# A Nanobody at the Surface of a tRNA-Intron Endonuclease

A tyrosine on a loop, just past the end of a helix, marked the site studied here. The target was a tRNA-intron endonuclease from the TACK group of archaea. All structures and binding changes described are computational predictions, not observations.

Target: MSNPARGVLLGDRVLVWDREDARRLFSDGFFGKPLGVPKPKGPDFDEPLVLDLVEARYLVEEGRLELVDGGGRRIGRADLRNRCRSSDEYFEEKYRVYRDLRNSGYVVSAGIKFGSDFAVYERGPGIDHAPFLVHVLKSGSPVTANYIILAGRLATAVRKKFVLAVVGKRRTRYLEFEWWRP

Starting nanobody: QVQLVESGGGLVQAGGSLRLSCAVSGRTDDTYVMGWFRQAPGKEREFVAGIRLILGTTYVADSAKGRFTISRDNAKNSVYLQMDSLKPEDTALYYCAAAESARGPGLYLPEEYDYWGQGTQVTVSS

Modelled complex:
Amino acid sequence: MSNPARGVLLGDRVLVWDREDARRLFSDGFFGKPLGVPKPKGPDFDEPLVLDLVEARYLVEEGRLELVDGGGRRIGRADLRNRCRSSDEYFEEKYRVYRDLRNSGYVVSAGIKFGSDFAVYERGPGIDHAPFLVHVLKSGSPVTANYIILAGRLATAVRKKFVLAVVGKRRTRYLEFEWWRP
Amino acid sequence: QVQLVESGGGLVQAGGSLRLSCAVSGRTDDTYVMGWFRQAPGKEREFVAGIRLILGTTYVADSAKGRFTISRDNAKNSVYLQMDSLKPEDTALYYCAAAESARGPGLYLPEEYDYWGQGTQVTVSS
């Protein structure tokens, strides 16, 4: 049983200052990004690791991360869940998808630069290709034809697959979109 | 409990084809990975093919690449192994298996799978 990494929650981000903790989290699943290093060459960075809330919550629930606030006070699971919900109306749906993809064996990262909620890899960014761009919707939420067309074009432009994850009460449905006769 | 029932095995001549089916029943809410394994007499159980169910990513052992294909049919709750260009060394008892998680190389490891079928015999004659 290894000790969990220690992170400091600052706003909607978590900083992991300890070099060995940061490197271990990054090398064992590509969690987070080294501060100020958009494309690290490997796990031998010296910078603190920056985690978003979805990553932090997953790692806490797996027993791989413990959190304190800026004053050093421990942040428990219930408080973390409340902060997550306050940060994003649809956080729970996004977290459900994140957890399921991680538990299935994928590497999951933020998809904001691709206009999606997540970018999903088999092995990790910089290692494999044809990742999925996953957009998370709550069941019953409307989506327009223009949204589908735009998301599809953005995914095609970066040679990635467009997936909608529709989160219902009991299950999540994944819909992959492909251009017919490209 | 998750239950797995294989079918489709049998006797076939070298160069022939078979399609194995794995019917999945029971509580499947947290089953994320399925795989096919085989065990020849006197050998350990070995990975043949696997699929991560959420996004459908497939994996095939080097010995079967280009010959075997794993697929699924969510409407029928079934996973398939299409075996083409069969060789006598493919003769084995074939097992369907399911796991709640099989991160990284764990997908290839039989000990990472929680549920197993009884197996279906494939015999390839020369």

Numbering is sequential along each chain, and mutations always refer to the binder. Initially, the nanobody's CDR2 loop lay against that tyrosine, target Tyr106, and its hydrophobic neighbours, while CDR1 and CDR3 met the helix ending at target Ser104. Each design was compared with the best so far, called the reference.

## CDR2 and the tyrosine loop

Grafting I54G+R103L onto the starting nanobody loosened its predicted grip. Binder Ile54 had rested against target Asp100, Leu101 and Tyr174, packing that glycine cannot supply. In CDR3, Leu103 removed a positive charge near target Arg64. No reliable pose emerged, and the two effects could not be separated.

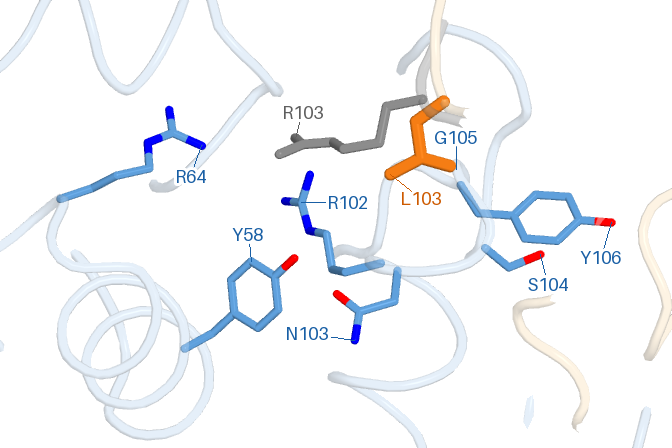
R103L laid onto the reference pose near target Arg64 and Asn103, with the old side chain gray, the new one orange and target residues blue. Throughout, dashed lines are the polar contacts of just the one model drawn; the text goes by what most predictions agree on, which may be fewer bonds.

According to the prediction, R52T bound worse than the reference. Binder Arg52 had hydrogen-bonded to the backbone of target Ser104 and lain across Gly105 and Tyr106. Threonine was probably too short to do likewise, although its placement was uncertain.

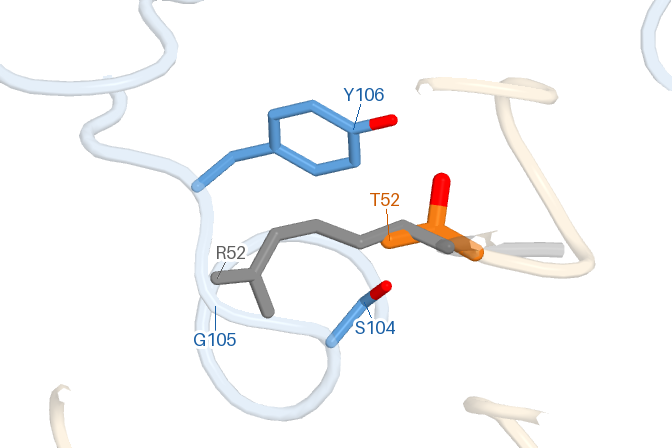
R52T overlaid on the reference pose beside target Ser104, Gly105 and Tyr106.

Relative to the reference, R52L+I54M+L55Y+A102V made the modelled interaction weaker. Leucine could not donate the side-chain hydrogen bond of binder Arg52, and tyrosine added bulk where binder Leu55 had nestled among target Leu101, Tyr106, Phe132 and Tyr174. The pose was unresolved, and no single mutation could be blamed.

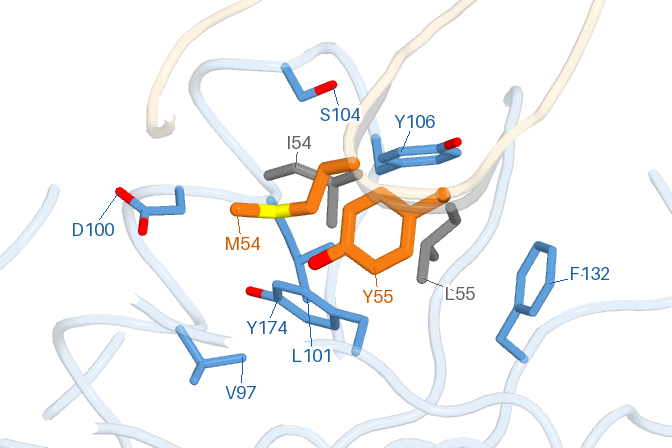
L55Y and I54M laid onto the reference pose among target Leu101, Tyr106, Phe132 and Tyr174.

The computed affinity of I54M alone came out behind the reference. No dependable geometry was obtained, but branched isoleucine may have fitted against target Leu101 and Tyr174 better than the longer, more flexible methionine.

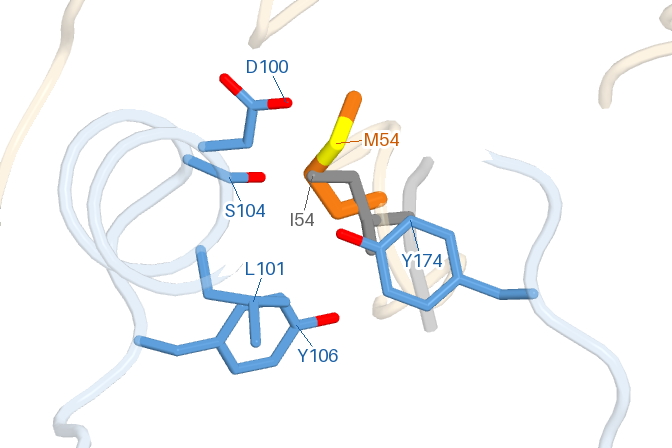
I54M beside target Asp100, Leu101 and Tyr174.

Under T57Q, binding was predicted to be disfavoured. Binder Thr57 had hydrogen-bonded to target Tyr106 and touched Glu122. Glutamine may have been too long for this spot, though the model could not place the variant with confidence.

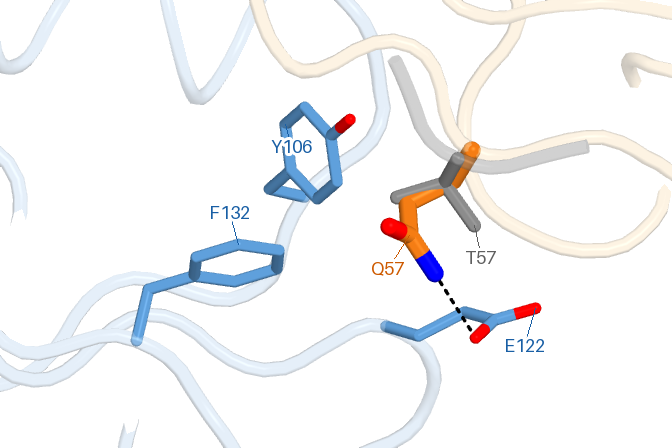
T57Q near target Tyr106, Glu122 and Phe132.

## CDR3, CDR1 and the helix end

With T57P+A102V, expected affinity increased, and this design became the reference. Binder Pro57 gave up the hydrogen bond to target Tyr106 but stayed against Glu122. In CDR3, where alanine had only grazed the helix, Val102 formed a backbone-to-backbone hydrogen bond with target Asn103.

Elsewhere, binder Ile54 gained a backbone hydrogen bond to target Tyr106, and binder Tyr59 bonded to target Glu122, while binder Ile54 and Leu55 lost touch with target Leu101. The loops seemed to have resettled, through either mutation or both.

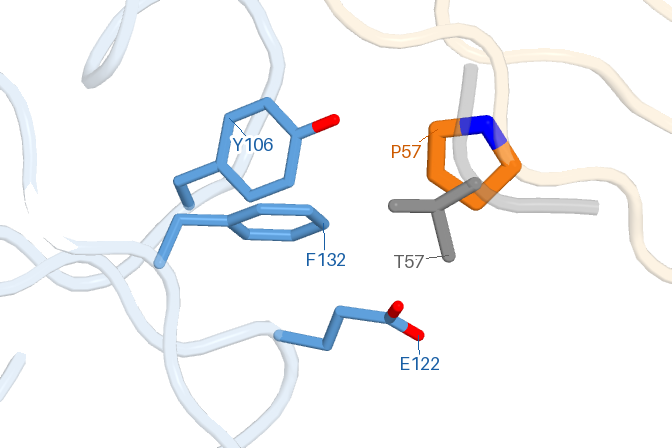
T57P near target Tyr106, Glu122 and Phe132.

Introducing P57T+V102A+R103Y+E112A greatly loosened the predicted grip and left no trustworthy pose. This undid the preceding pair and removed a salt bridge between binder Arg103 and target Asp28, both plausible costs. Binder Glu112 had made no lasting contact.

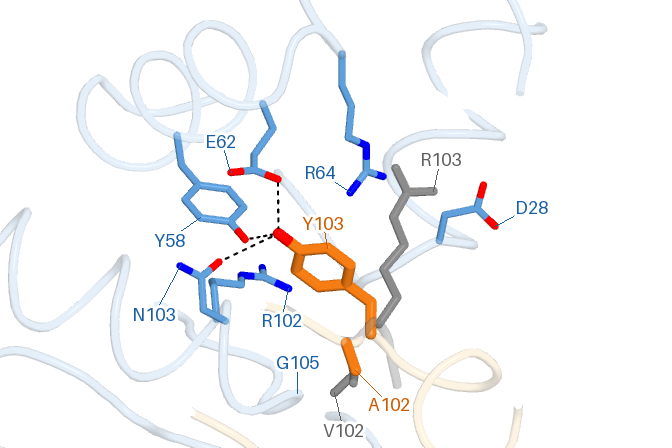
R103Y and V102A with target Asp28, Arg64 and Asn103.

The Y32R+R103P design was predicted to bind about as well as the reference and was not kept. In CDR1, Arg32 replaced tyrosine's hydrogen bond to target Asp100 with a salt bridge, but approached the like-charged target Arg99. Binder Pro103 shed both the attraction to target Asp28 and the repulsion from Arg64. Gains and losses may have cancelled.

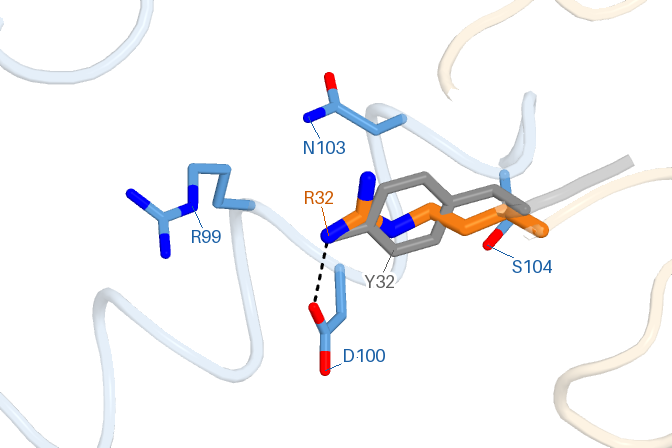
Y32R beside target Arg99, Asp100, Asn103 and Ser104.

Y32L alone made the computed interaction stronger and was carried forward. Leucine lost the hydrogen bond to target Asp100 but still lay against Asn103 and Ser104. Binder Arg52 now reached the backbone of target Glu122, and binder Val102 pressed against target Ser104. The smaller side chain perhaps let the neighbouring loops seat more closely.

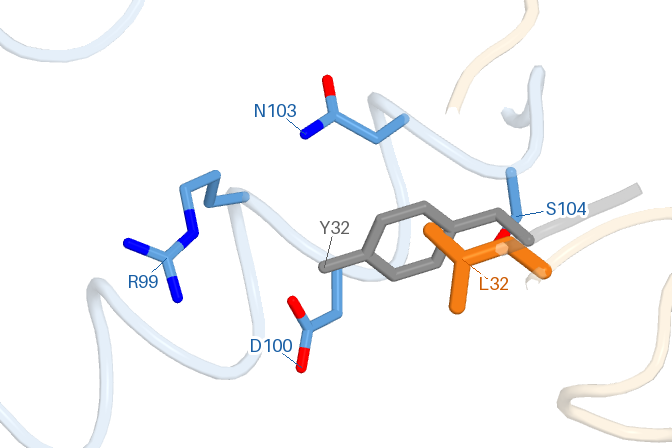
Y32L beside target Asp100, Asn103 and Ser104.

## The loop backbone and the hydrophobic patch

Set against the new reference, the predicted affinity of R52H+G56R came out far behind. Binder Arg52 had bonded to the backbone of target Ser104, Gly105 and Glu122, a span probably beyond histidine. Binder Arg56 added bulk where glycine had just brushed target Tyr106. Without a credible pose, both explanations remained tentative.

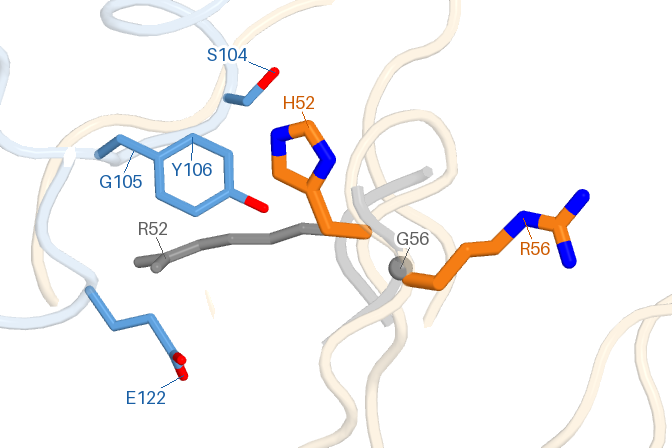
R52H and G56R overlaid on the reference pose near target Ser104, Gly105, Tyr106 and Glu122.

Under L55D+G104A, the modelled interaction was strongly disfavoured, and the pose was uncertain. Binder Leu55 had sat among target Tyr106, Phe132, Val163 and Tyr174, where burying a carboxylate would likely be costly. Binder Gly104 had only skimmed target Gly105, but alanine could also have altered the shape of CDR3.

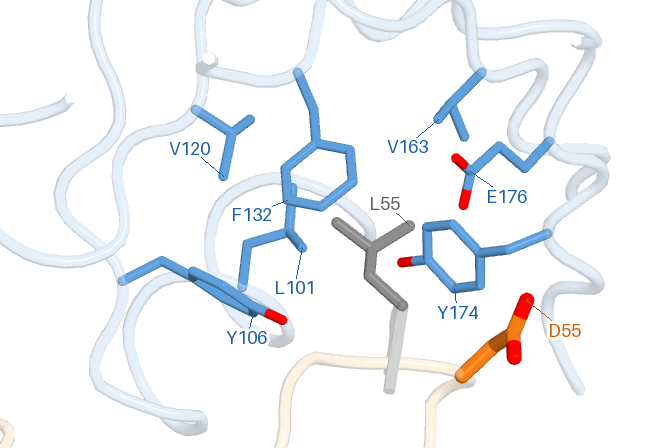
L55D laid onto the reference pose among target Tyr106, Phe132, Val163 and Tyr174.

With L32Y+L55F+E100K+V102N, expected affinity fell sharply. Binder Tyr32 regained its bond to target Asp100, reversing an earlier favourable mutation. Binder Phe55 kept leucine's partners and added target Leu101, while binder Lys100 remained peripheral. Binder Asn102 held its backbone bond but lost the packing against target Ser104, and binder Arg52 let go of target Glu122. These modest shifts did not readily explain so large a fall.

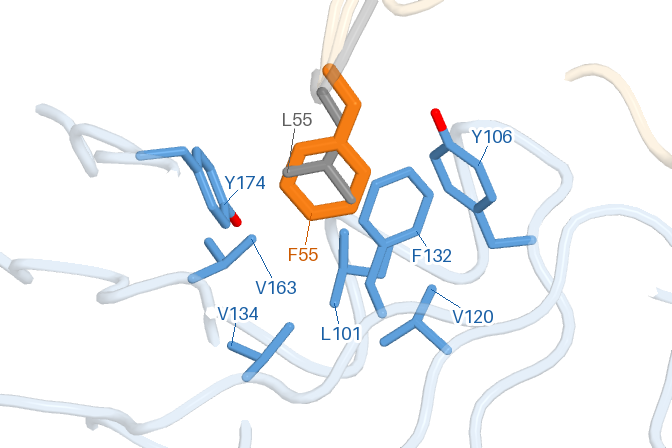
L55F among target Leu101, Tyr106, Phe132, Val163 and Tyr174.

## The polar rim and the adjoining CDR2 tip

Relative to the reference, D30G+R52K+S101K+P105D made the predicted interaction stronger, and all four mutations were kept. Binder Lys101 exchanged serine's hydrogen bond to target Asn103 for a salt bridge with Glu62, still leaning on Asn103. Binder Lys52 retained the bond to the backbone of target Ser104, though not those to Gly105 and Glu122. Nearby, binder Ile54 regained target Leu101 and binder Leu55 reached target Val120. Binder positions 30 and 105 had no persistent contact before or after.

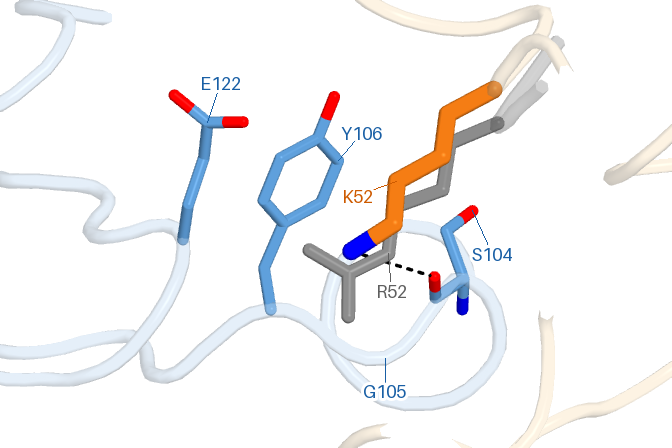
R52K beside target Ser104, Gly105, Tyr106 and Glu122.

The computed affinity of E100Y+K101Q came out behind this reference. Binder Gln101 hydrogen-bonded to target Glu62 and Asn103 but could not form the salt bridge. Since binder residue 100 scarcely met the target in either form, the lost charge pair was the likelier cause.

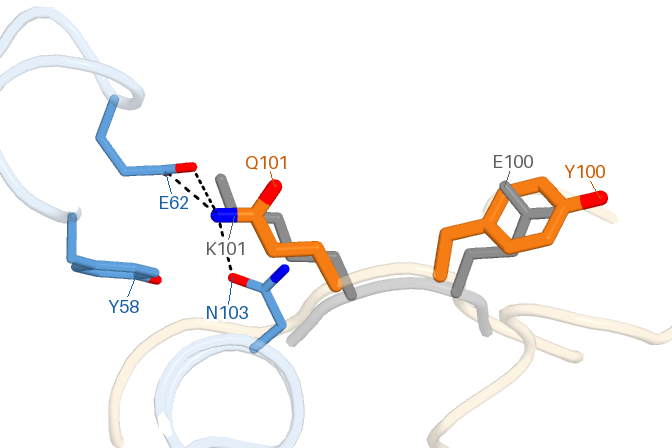
K101Q and E100Y near target Tyr58, Glu62 and Asn103.

Under K52R, predicted binding was heavily disfavoured. Arginine kept the bond to the backbone of target Ser104 and the contact with Tyr106, but lay against Gly105 instead of Ser104. This lone reversion showed a preference for lysine in this background, though the contacts did not account for its size.

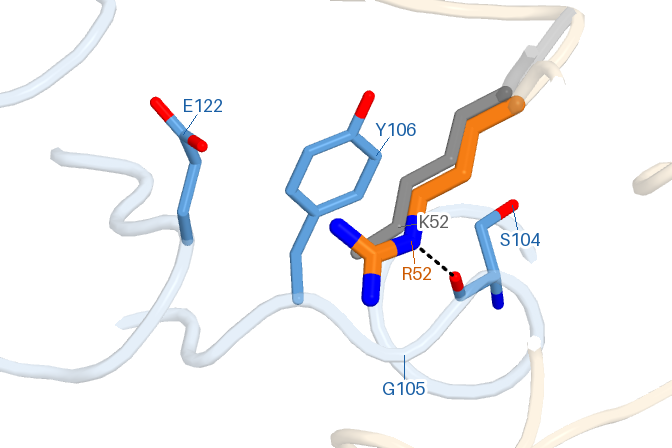
K52R beside target Ser104, Gly105 and Tyr106.

With I54V+L55I+Y59I+G104T, expected affinity dropped steeply. Binder Val54 kept only target Tyr174, while binder Ile55 lost its packing against target Tyr106, Val120 and Phe132, gaining Tyr174 and a backbone bond to Tyr106. Binder Ile59 could not hydrogen-bond to target Glu122, and binder Pro57 lost its contacts. A new bond from binder Thr104 to the backbone of target Gly105 apparently failed to offset the looser seating of CDR2.

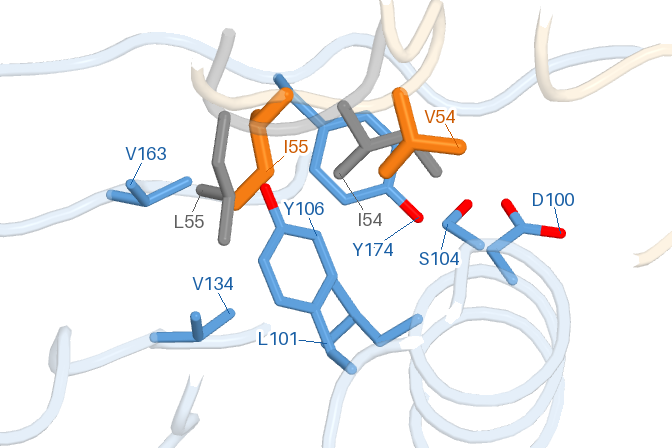
L55I and I54V among target Leu101, Tyr106, Val163 and Tyr174.

## The assembled interface

The best design carried D30G+Y32L+R52K+T57P+S101K+A102V+P105D. It was predicted to bind far better than the starting nanobody, with a confidently modelled interface.

Final nanobody: QVQLVESGGGLVQAGGSLRLSCAVSGRTDGTLVMGWFRQAPGKEREFVAGIKLILGPTYVADSAKGRFTISRDNAKNSVYLQMDSLKPEDTALYYCAAAEKVRGDGLYLPEEYDYWGQGTQVTVSS

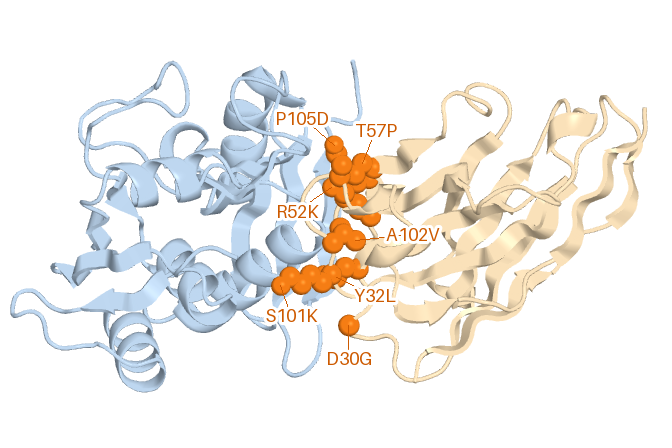
The whole final complex, with the target pale blue, the binder pale orange and side chains that differ from the start as orange spheres.

The predictions favoured an aliphatic CDR2 tip, with binder Ile54 and Leu55 covering the patch around target Leu101, Tyr106 and Phe132. Beside it, they favoured binder Lys52 at the backbone of target Ser104, with binder Pro57 and Tyr59 at target Glu122. At the helix end, they preferred the compact, nonpolar binder residues Leu32 and Val102, although Val102 and Pro57 showed their benefit only as a pair. Salt bridges lined the rim, joining binder Lys101, Arg103 and Asp29 to target Glu62, Asp28 and Arg170, respectively.

The designs predicted to bind worse suggested what to avoid in the binder: short or uncharged residues at 52, glutamine at 57, losing the charge at 101, and changes of size, branching or charge at 54 and 55. Many of these were tested only in combination, so they stand as cautions rather than rules.